Client: My target is a cyclase from the Bacteroidota/Chlorobiota group: MPTVVMRHKVGDFDTWMTGHSDRVEIFSQFGTSFQTFQDTDDPNSIVLVAEVTDMAKMQEVLGDPEVMQKVAIEKHTVILPVVVSMPVAV

My starting binder is this nanobody: QVQLVETGGGLVQPGGSLRLSCTASGFNFRLNFMYWVRQAPGKGLEWLSEISLGGGSISYADSVKGRFTISRDNAKNTLYLQMNSLQPDDTAVYFCAKEKPGVTTYNPENYYWGQGTQVTVSS

Modelled complex:
């Protein structure tokens, strides 16, 4: 069950935070939990850390234009790109 | 197949309250925006309210702000409309709606619709 890190900018942090319950619904499709971090110097720079149980489902859901365009970008001000980081085997 | 079934309509006196329900099936309810729309006798469609996946974004038409409350229970695939302070002008058929994929306009042909539930406000 990998930990996946996602980072992106937002247009307005307060607006983006109102979307937390929408993100809970989205992330529940492919994971068990996620944490949200805000950069200490740039309030519009966001990191999400998720425990992912279904990587194929994650790609399907996050690739859905209704989720990314309609929810993330239009309603909650996410600014592309969303940079996805996977764990490195050590 | 997408199905939306509205219930909870009926006859109520002015100033009364009703709670409408819309039970959804045939799509991933919790990943979809949901809408309430009404049609009064002899009138066009009036778009009343919109709710996002987990309720992070909610909007209302000016005509119902402060009186109506949209909500959803994603565990039960059910959308709700709490209607308070009902007046005769609220008499209408009430529909829940879901957008068809890939379209983002209020054009009725771009939505799936329930059959509607009648609300009548009369003394």
């Amino acid at each position: 069950m990998p930990t996946v890190v996602m980072r992106h900018k937002v247009g307005d942090f307060d607006t983006w935070m109102t979307g937390h319950s929408d993100r809970v619904e989205i992330f529940s499709q492919f994971g068990t939990s996620f944490q949200t971090f805000q950069d200490t110097d740039d309030p519009n720079s966001i990191v999400l850390v998720a425990e992912v149980t279904d990587m194929a489902k994650m790609q399907e859901v996050l690739g859905d234009p209704e989720v990314m365009q309609k929810v993330a970008i239009e309603k909650h001000t996410v600014i592309l790109p969303v940079v996805v980081s996977m764990p490195v085997a050590v | 197949q997408v199905q939306l079934v509205e219930t909870g309509g009926g006859l109520v006196q002015p100033g009364g309250s009703l709670r409408l329900s819309c039970t959804a099936s045939g799509f991933n309810f919790r990943l979809n925006f949901m809408y309430w729309v009404r049609q009064a006798p002899g009138k066009g469609l009036e778009w009343l309210s919109e709710i996002s996946l987990g309720g992070g974004s909610i909007s209302y038409a000016d005509s119902v702000k402060g009186r109506f409350t949209i909500s959803r229970d994603n565990a039960k695939n059910t959308l709700y409309l709490q209607m308070n302070s009902l007046q005769p002008d609220d008499t209408a058929v009430y529909f829940c709606a879901k957008e068809k994929p890939g379209v983002t306009t209020y054009n009725p042909e771009n939505y799936y619709w329930g059959q509607g539930t009648q609300v009548t406000v009369s003394s």

What does the site look like?

Consultant: It is a helical surface with acidic D22, E25 and E66, hydrophobic I26, V61, V67 and V71, and basic K70 and K75. Numbering runs sequentially along each chain, without an antibody scheme. Every structure and effect here comes from comparing computed models, and none is measured. The parent is always the best design so far.

Client: Binder S57, in CDR2, only grazes target D22, K75 and H76. What happens to affinity with S57Y?

Consultant: Predicted affinity falls sharply, and no reliable binding pose emerges. A large ring may be hard to fit in this parent, though the contacts don't show why.

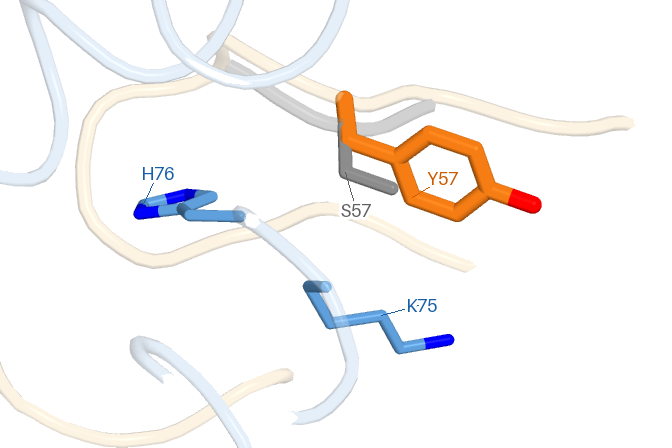
S57Y is shown by target K75 and H76, with the old side chain gray, the new one orange and target residues blue. Each close-up shows one of several predicted models, with close polar atoms joined by dashes; the description keeps to bonds found in a majority of the models.

Client: Binder F33, in CDR1, rests on target K70, V71 and K75, while the backbone of binder G54 hydrogen-bonds to target S21 and D22. Would F33Y with G54A compromise the hold?

Consultant: Yes, severely, by prediction. The binder finds no convincing placement. The added hydroxyl or methyl could crowd the interface, but neither edit can be singled out.

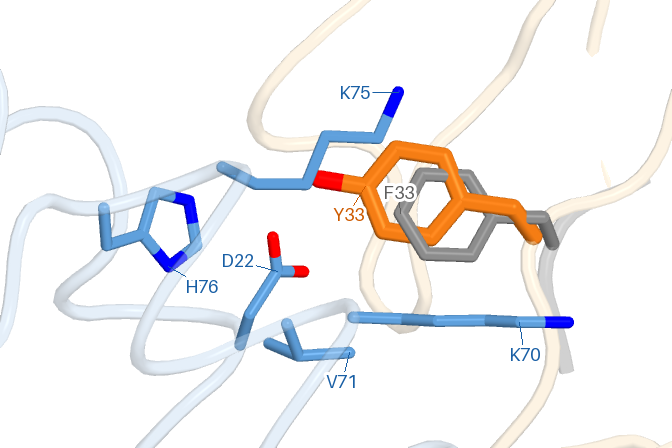
F33Y is shown with target D22, K70, V71, K75 and H76.

Client: Binder G56 also hydrogen-bonds through its backbone to target S21 and D22. Which binds more tightly, the G56N variant or the parent?

Consultant: The parent, by a wide predicted margin. The variant's pose is uncertain. Glycine allows close approach and unusual backbone angles, and this CDR2 turn may need both.

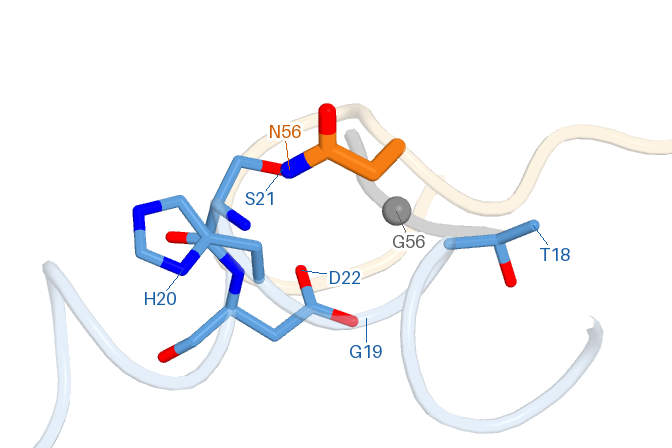
G56N is overlaid on the parent's pose, near target T18 through D22.

Client: How does G56K fare, replacing that same glycine beside target S21 and D22?

Consultant: It is predicted to fare far worse, with no dependable pose. Lysine could in principle pair with target D22, but like asparagine it probably disturbs the turn.

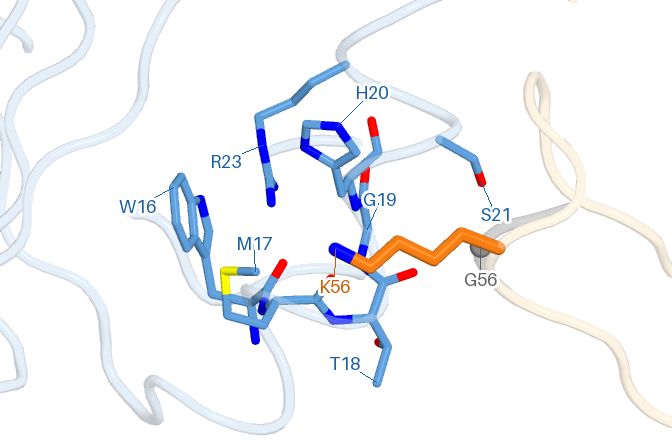
G56K is overlaid on the parent's pose, near target T18, G19, H20 and S21.

Client: Binder L53 lies against target D22, E25, I26 and V71, and binder F33 against target K70, V71 and K75. Is the variant with F33L and L53F predicted to bind more strongly?

Consultant: Yes, it is, and it becomes the parent. Both positions keep their neighbours. Binder L33 adds packing and a backbone hydrogen bond with target E66. Binder F53 reaches target E66 and V67 and gains a backbone hydrogen bond to target D22. Binder T104 also meets target K70.

The ring may fill the hydrophobic patch better while the smaller leucine lets the binder settle closer, but the credit belongs to the pair.

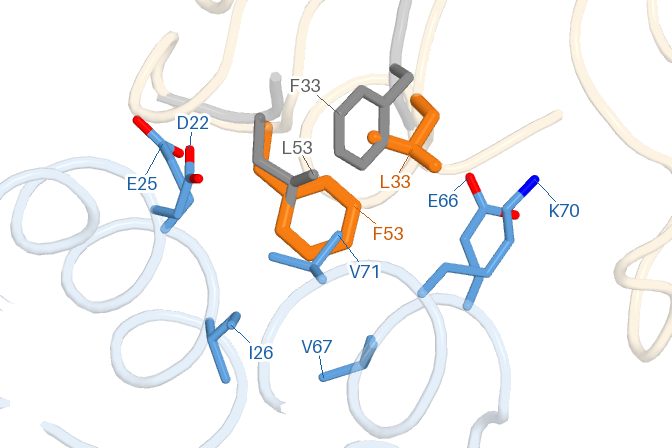
L53F and F33L are shown with target D22, E25, I26, E66, V67, K70 and V71.

Client: In this parent, binder S57 sits against target K75. What does S57Y do to affinity here?

Consultant: Predicted affinity rises, and the edit is carried forward. Y57 still touches target K75, plausibly laying its ring along the lysine's carbon chain. The same edit is very costly in the starting design, so F33L and L53F may seat the loop in a way that makes room for it. An edit's value can depend on its parent.

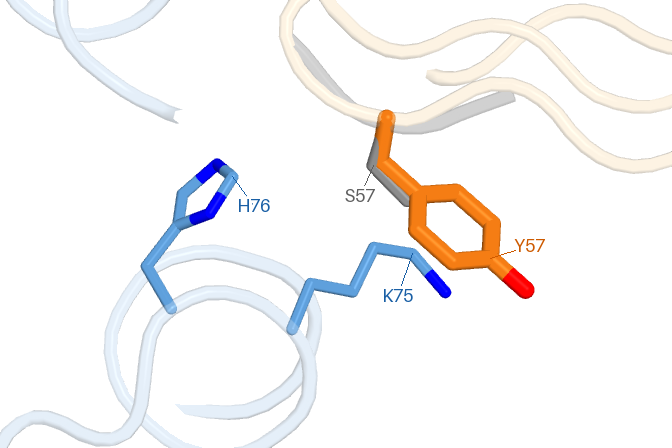
S57Y is shown with target K75 and H76.

Client: Binder L33 has a backbone hydrogen bond to target E66 and touches target E66, K70, V71 and K75. Would L33Y loosen the hold?

Consultant: Yes, the modelled hold is far weaker, and no trustworthy pose remains. Since the starting design accommodates phenylalanine, tyrosine's hydroxyl may be the trouble, or a ring may no longer fit alongside binder F53.

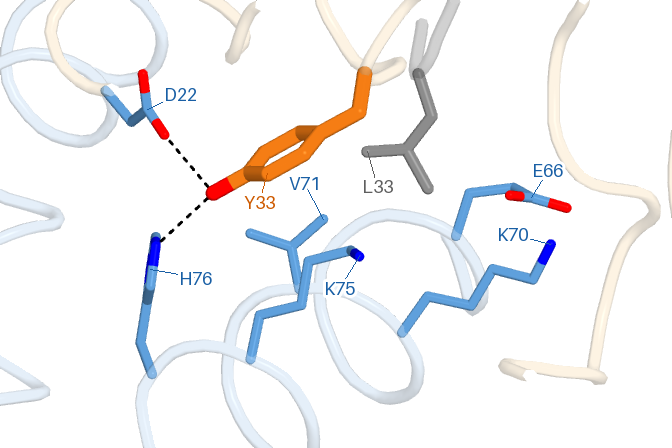
L33Y is shown with target D22, E66, K70, V71, K75 and H76.

Client: Binder E99, in CDR3, packs and forms a salt bridge with target K70, but lies near the like charge of target E66. Which binds more tightly, the E99D variant or the parent?

Consultant: The variant, by prediction, so it becomes the parent. D99 keeps the same contacts and remains near target E66. Elsewhere, binder L31 gains target V67, and binder T104 loses target K70. The shorter acid may preserve the bridge while letting CDR1 pack better, though its own contacts don't explain the gain.

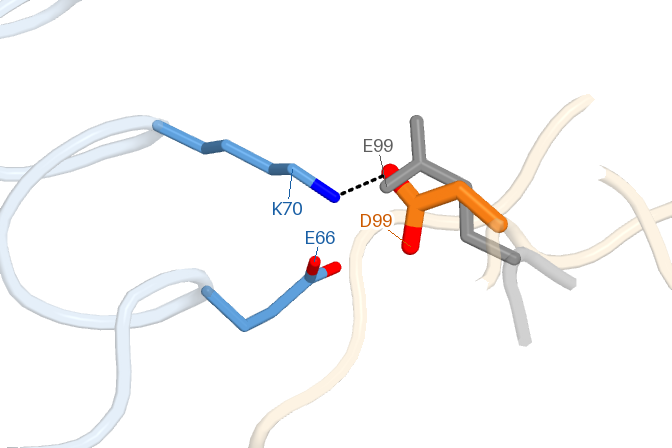
E99D is shown with target E66 and K70.

Client: Binder G54 makes backbone hydrogen bonds to target S21 and D22. How does G54E fare?

Consultant: Far worse in the prediction, with no settled pose. Glutamate may crowd the turn, and repulsion from target D22 and E25 could add to the cost.

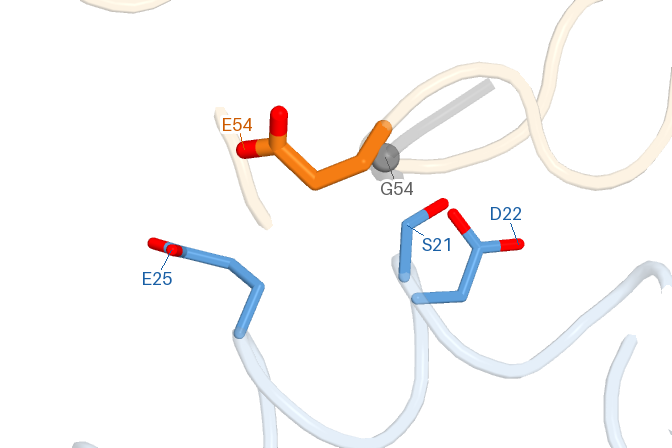
G54E is shown with target S21, D22 and E25.

Client: Binder F53 touches target D22, E25, I26, E66, V67 and V71, while binder N107 has no consistent target contact. Does F53P with N107D bind more strongly?

Consultant: No, it is predicted to bind more weakly. P53 keeps only target V71 and loses the backbone hydrogen bond to target D22. Binder D107 still has no steady partner. Losing the ring's broad packing is the likelier cause, although the edits aren't separated.

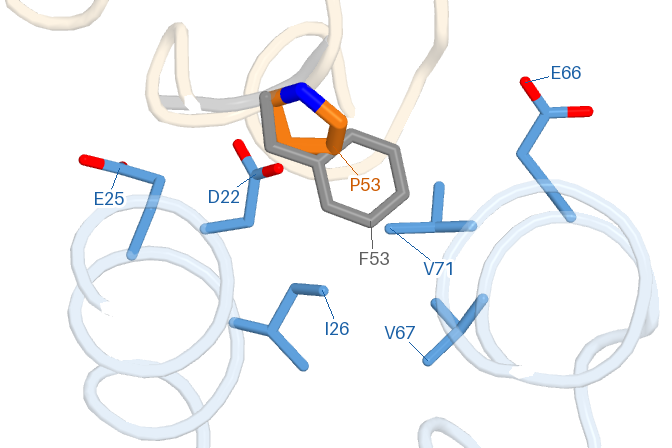
F53P is shown with target D22, E25, I26, E66, V67 and V71.

Client: Binder N28 hydrogen-bonds to target Q29, and binder Y57 leans on target K75. What happens to affinity with N28H and Y57E?

Consultant: Computed affinity drops steeply, and the binder can't be placed reliably. Losing either the hydrogen bond or the ring could be responsible. Putting an acid near target K75 doesn't rescue this pair.

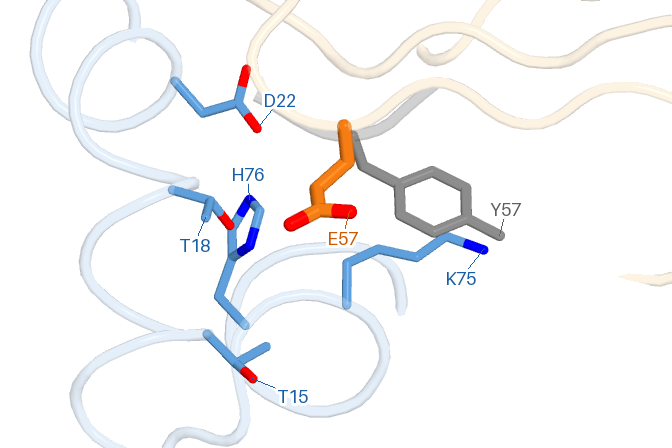
Y57E is overlaid on the parent's pose, near target T15, T18, D22, K75 and H76.

Client: Would G54K, replacing the binder glycine bonded to target S21 and D22, compromise the hold?

Consultant: Yes, a much weaker hold is expected, with no credible pose. Both charges fail at this position, which suggests that space or backbone shape matters more than charge.

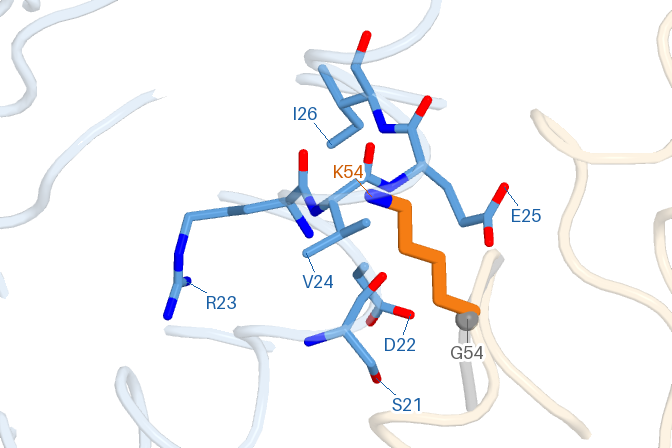
G54K is overlaid on the parent's pose, near target S21 through I26.

Client: Binder L33 now contacts target E66, K70 and V71. Which binds more tightly, the L33K variant or the parent?

Consultant: The parent is predicted to bind far more tightly, and the variant has no clear pose. Lysine would probably bury a charge against target V71 and near target K70, where leucine offers a compact nonpolar surface.

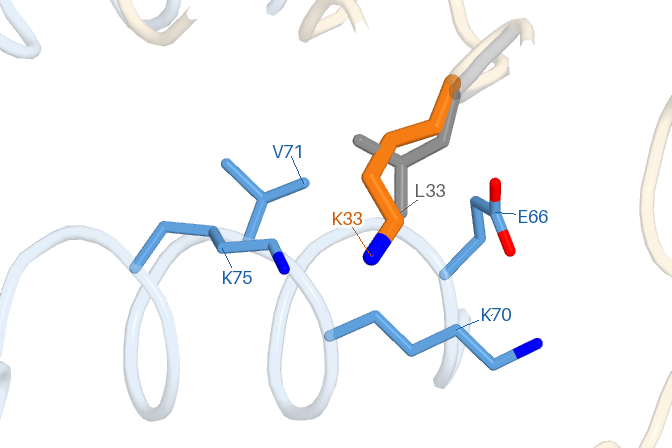
L33K is overlaid on the parent's pose, near target E66, K70, V71 and K75.

Client: Binder L31, in CDR1, nestles among target E25, I26, Q29, V61 and V67. How does L31W fare?

Consultant: Its predicted binding is far worse. W31 keeps target Q29, V61 and V67 and reaches target E60, but loses target E25 and I26. The indole seems too large for leucine's niche and may be pushed toward its edge.

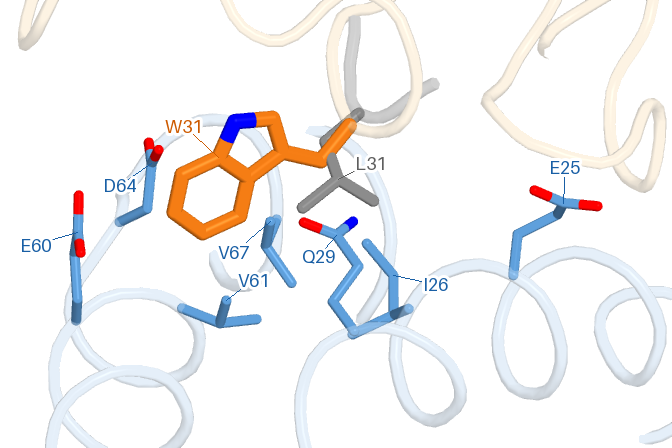
L31W is shown with target E25, I26, Q29, E60, V61, D64 and V67.

Client: Binder E50 forms a salt bridge with target K75, which binder Y57 also touches. Is E50Y with Y57D predicted to bind more strongly?

Consultant: No, the prediction is for much weaker binding, without a reliable pose. The pair replaces both partners of that lysine, and the new aspartate apparently can't compensate. Each edit's share is unknown.

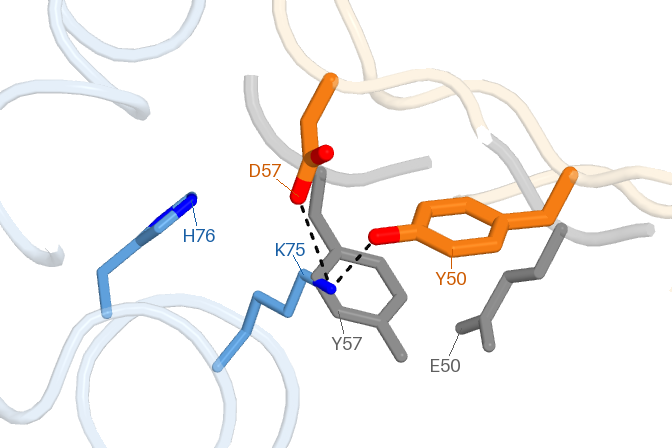
Y57D and E50Y are shown with target K75 and H76.

Client: Binder D99 bridges to target K70 and sits near target E66. What does D99Y do to affinity?

Consultant: Predicted affinity falls. Y99 lies against target E66 and K70, but the salt bridge is gone, and binder L31 loses target V67. The bridge seems to be worth more than relief from the nearby like charge.

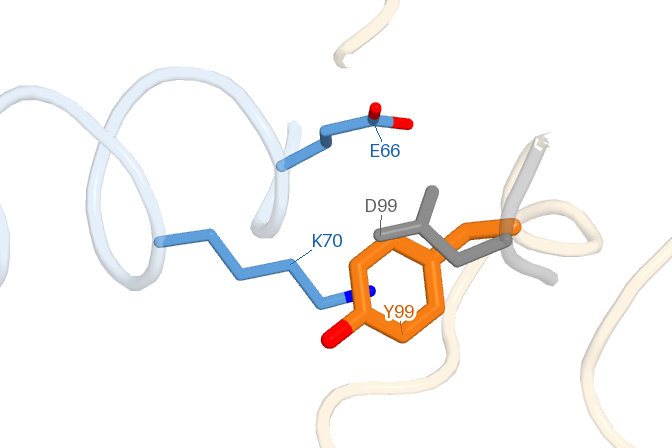
D99Y is shown with target E66 and K70.

Client: Which design is best overall?

Consultant: The one carrying F33L, L53F, S57Y and E99D. It is predicted to bind far better than the start, and its interface is modelled with confidence: QVQLVETGGGLVQPGGSLRLSCTASGFNFRLNLMYWVRQAPGKGLEWLSEISFGGGYISYADSVKGRFTISRDNAKNTLYLQMNSLQPDDTAVYFCAKDKPGVTTYNPENYYWGQGTQVTVSS

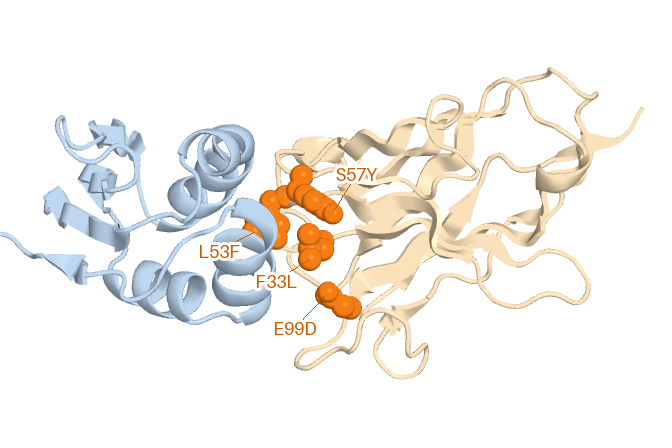
The final complex is shown with the target pale blue, the binder pale orange and the side chains that differ from the start as orange spheres.

Client: What does this target want from a binder?

Consultant: The predictions favor a hydrophobic core of well-matched sizes, with binder L31, L33 and F53 covering target I26, V61, V67 and V71. Beside it, the backbone of binder G54, G55 and G56 hydrogen-bonds to the target around S21 and D22, with support from binder S52.

Around that core, they favor complementary charges: binder R30 with target E25, binder E50 with target K75, and the short acid of binder D99 with target K70. Binder N28 hydrogen-bonds to target Q29, and binder Y57 helps against target K75 once L33 and F53 are present. No variant isolates binder N28, R30, E50, S52 or G55, so their roles rest on modelled contacts.

In the binder, the predictions argue against replacing G54 or G56, and against tryptophan at 31, tyrosine or lysine at 33, and tyrosine at 99. Proline at 53 and acids at 57 also look unfavorable, though they appear only alongside other edits.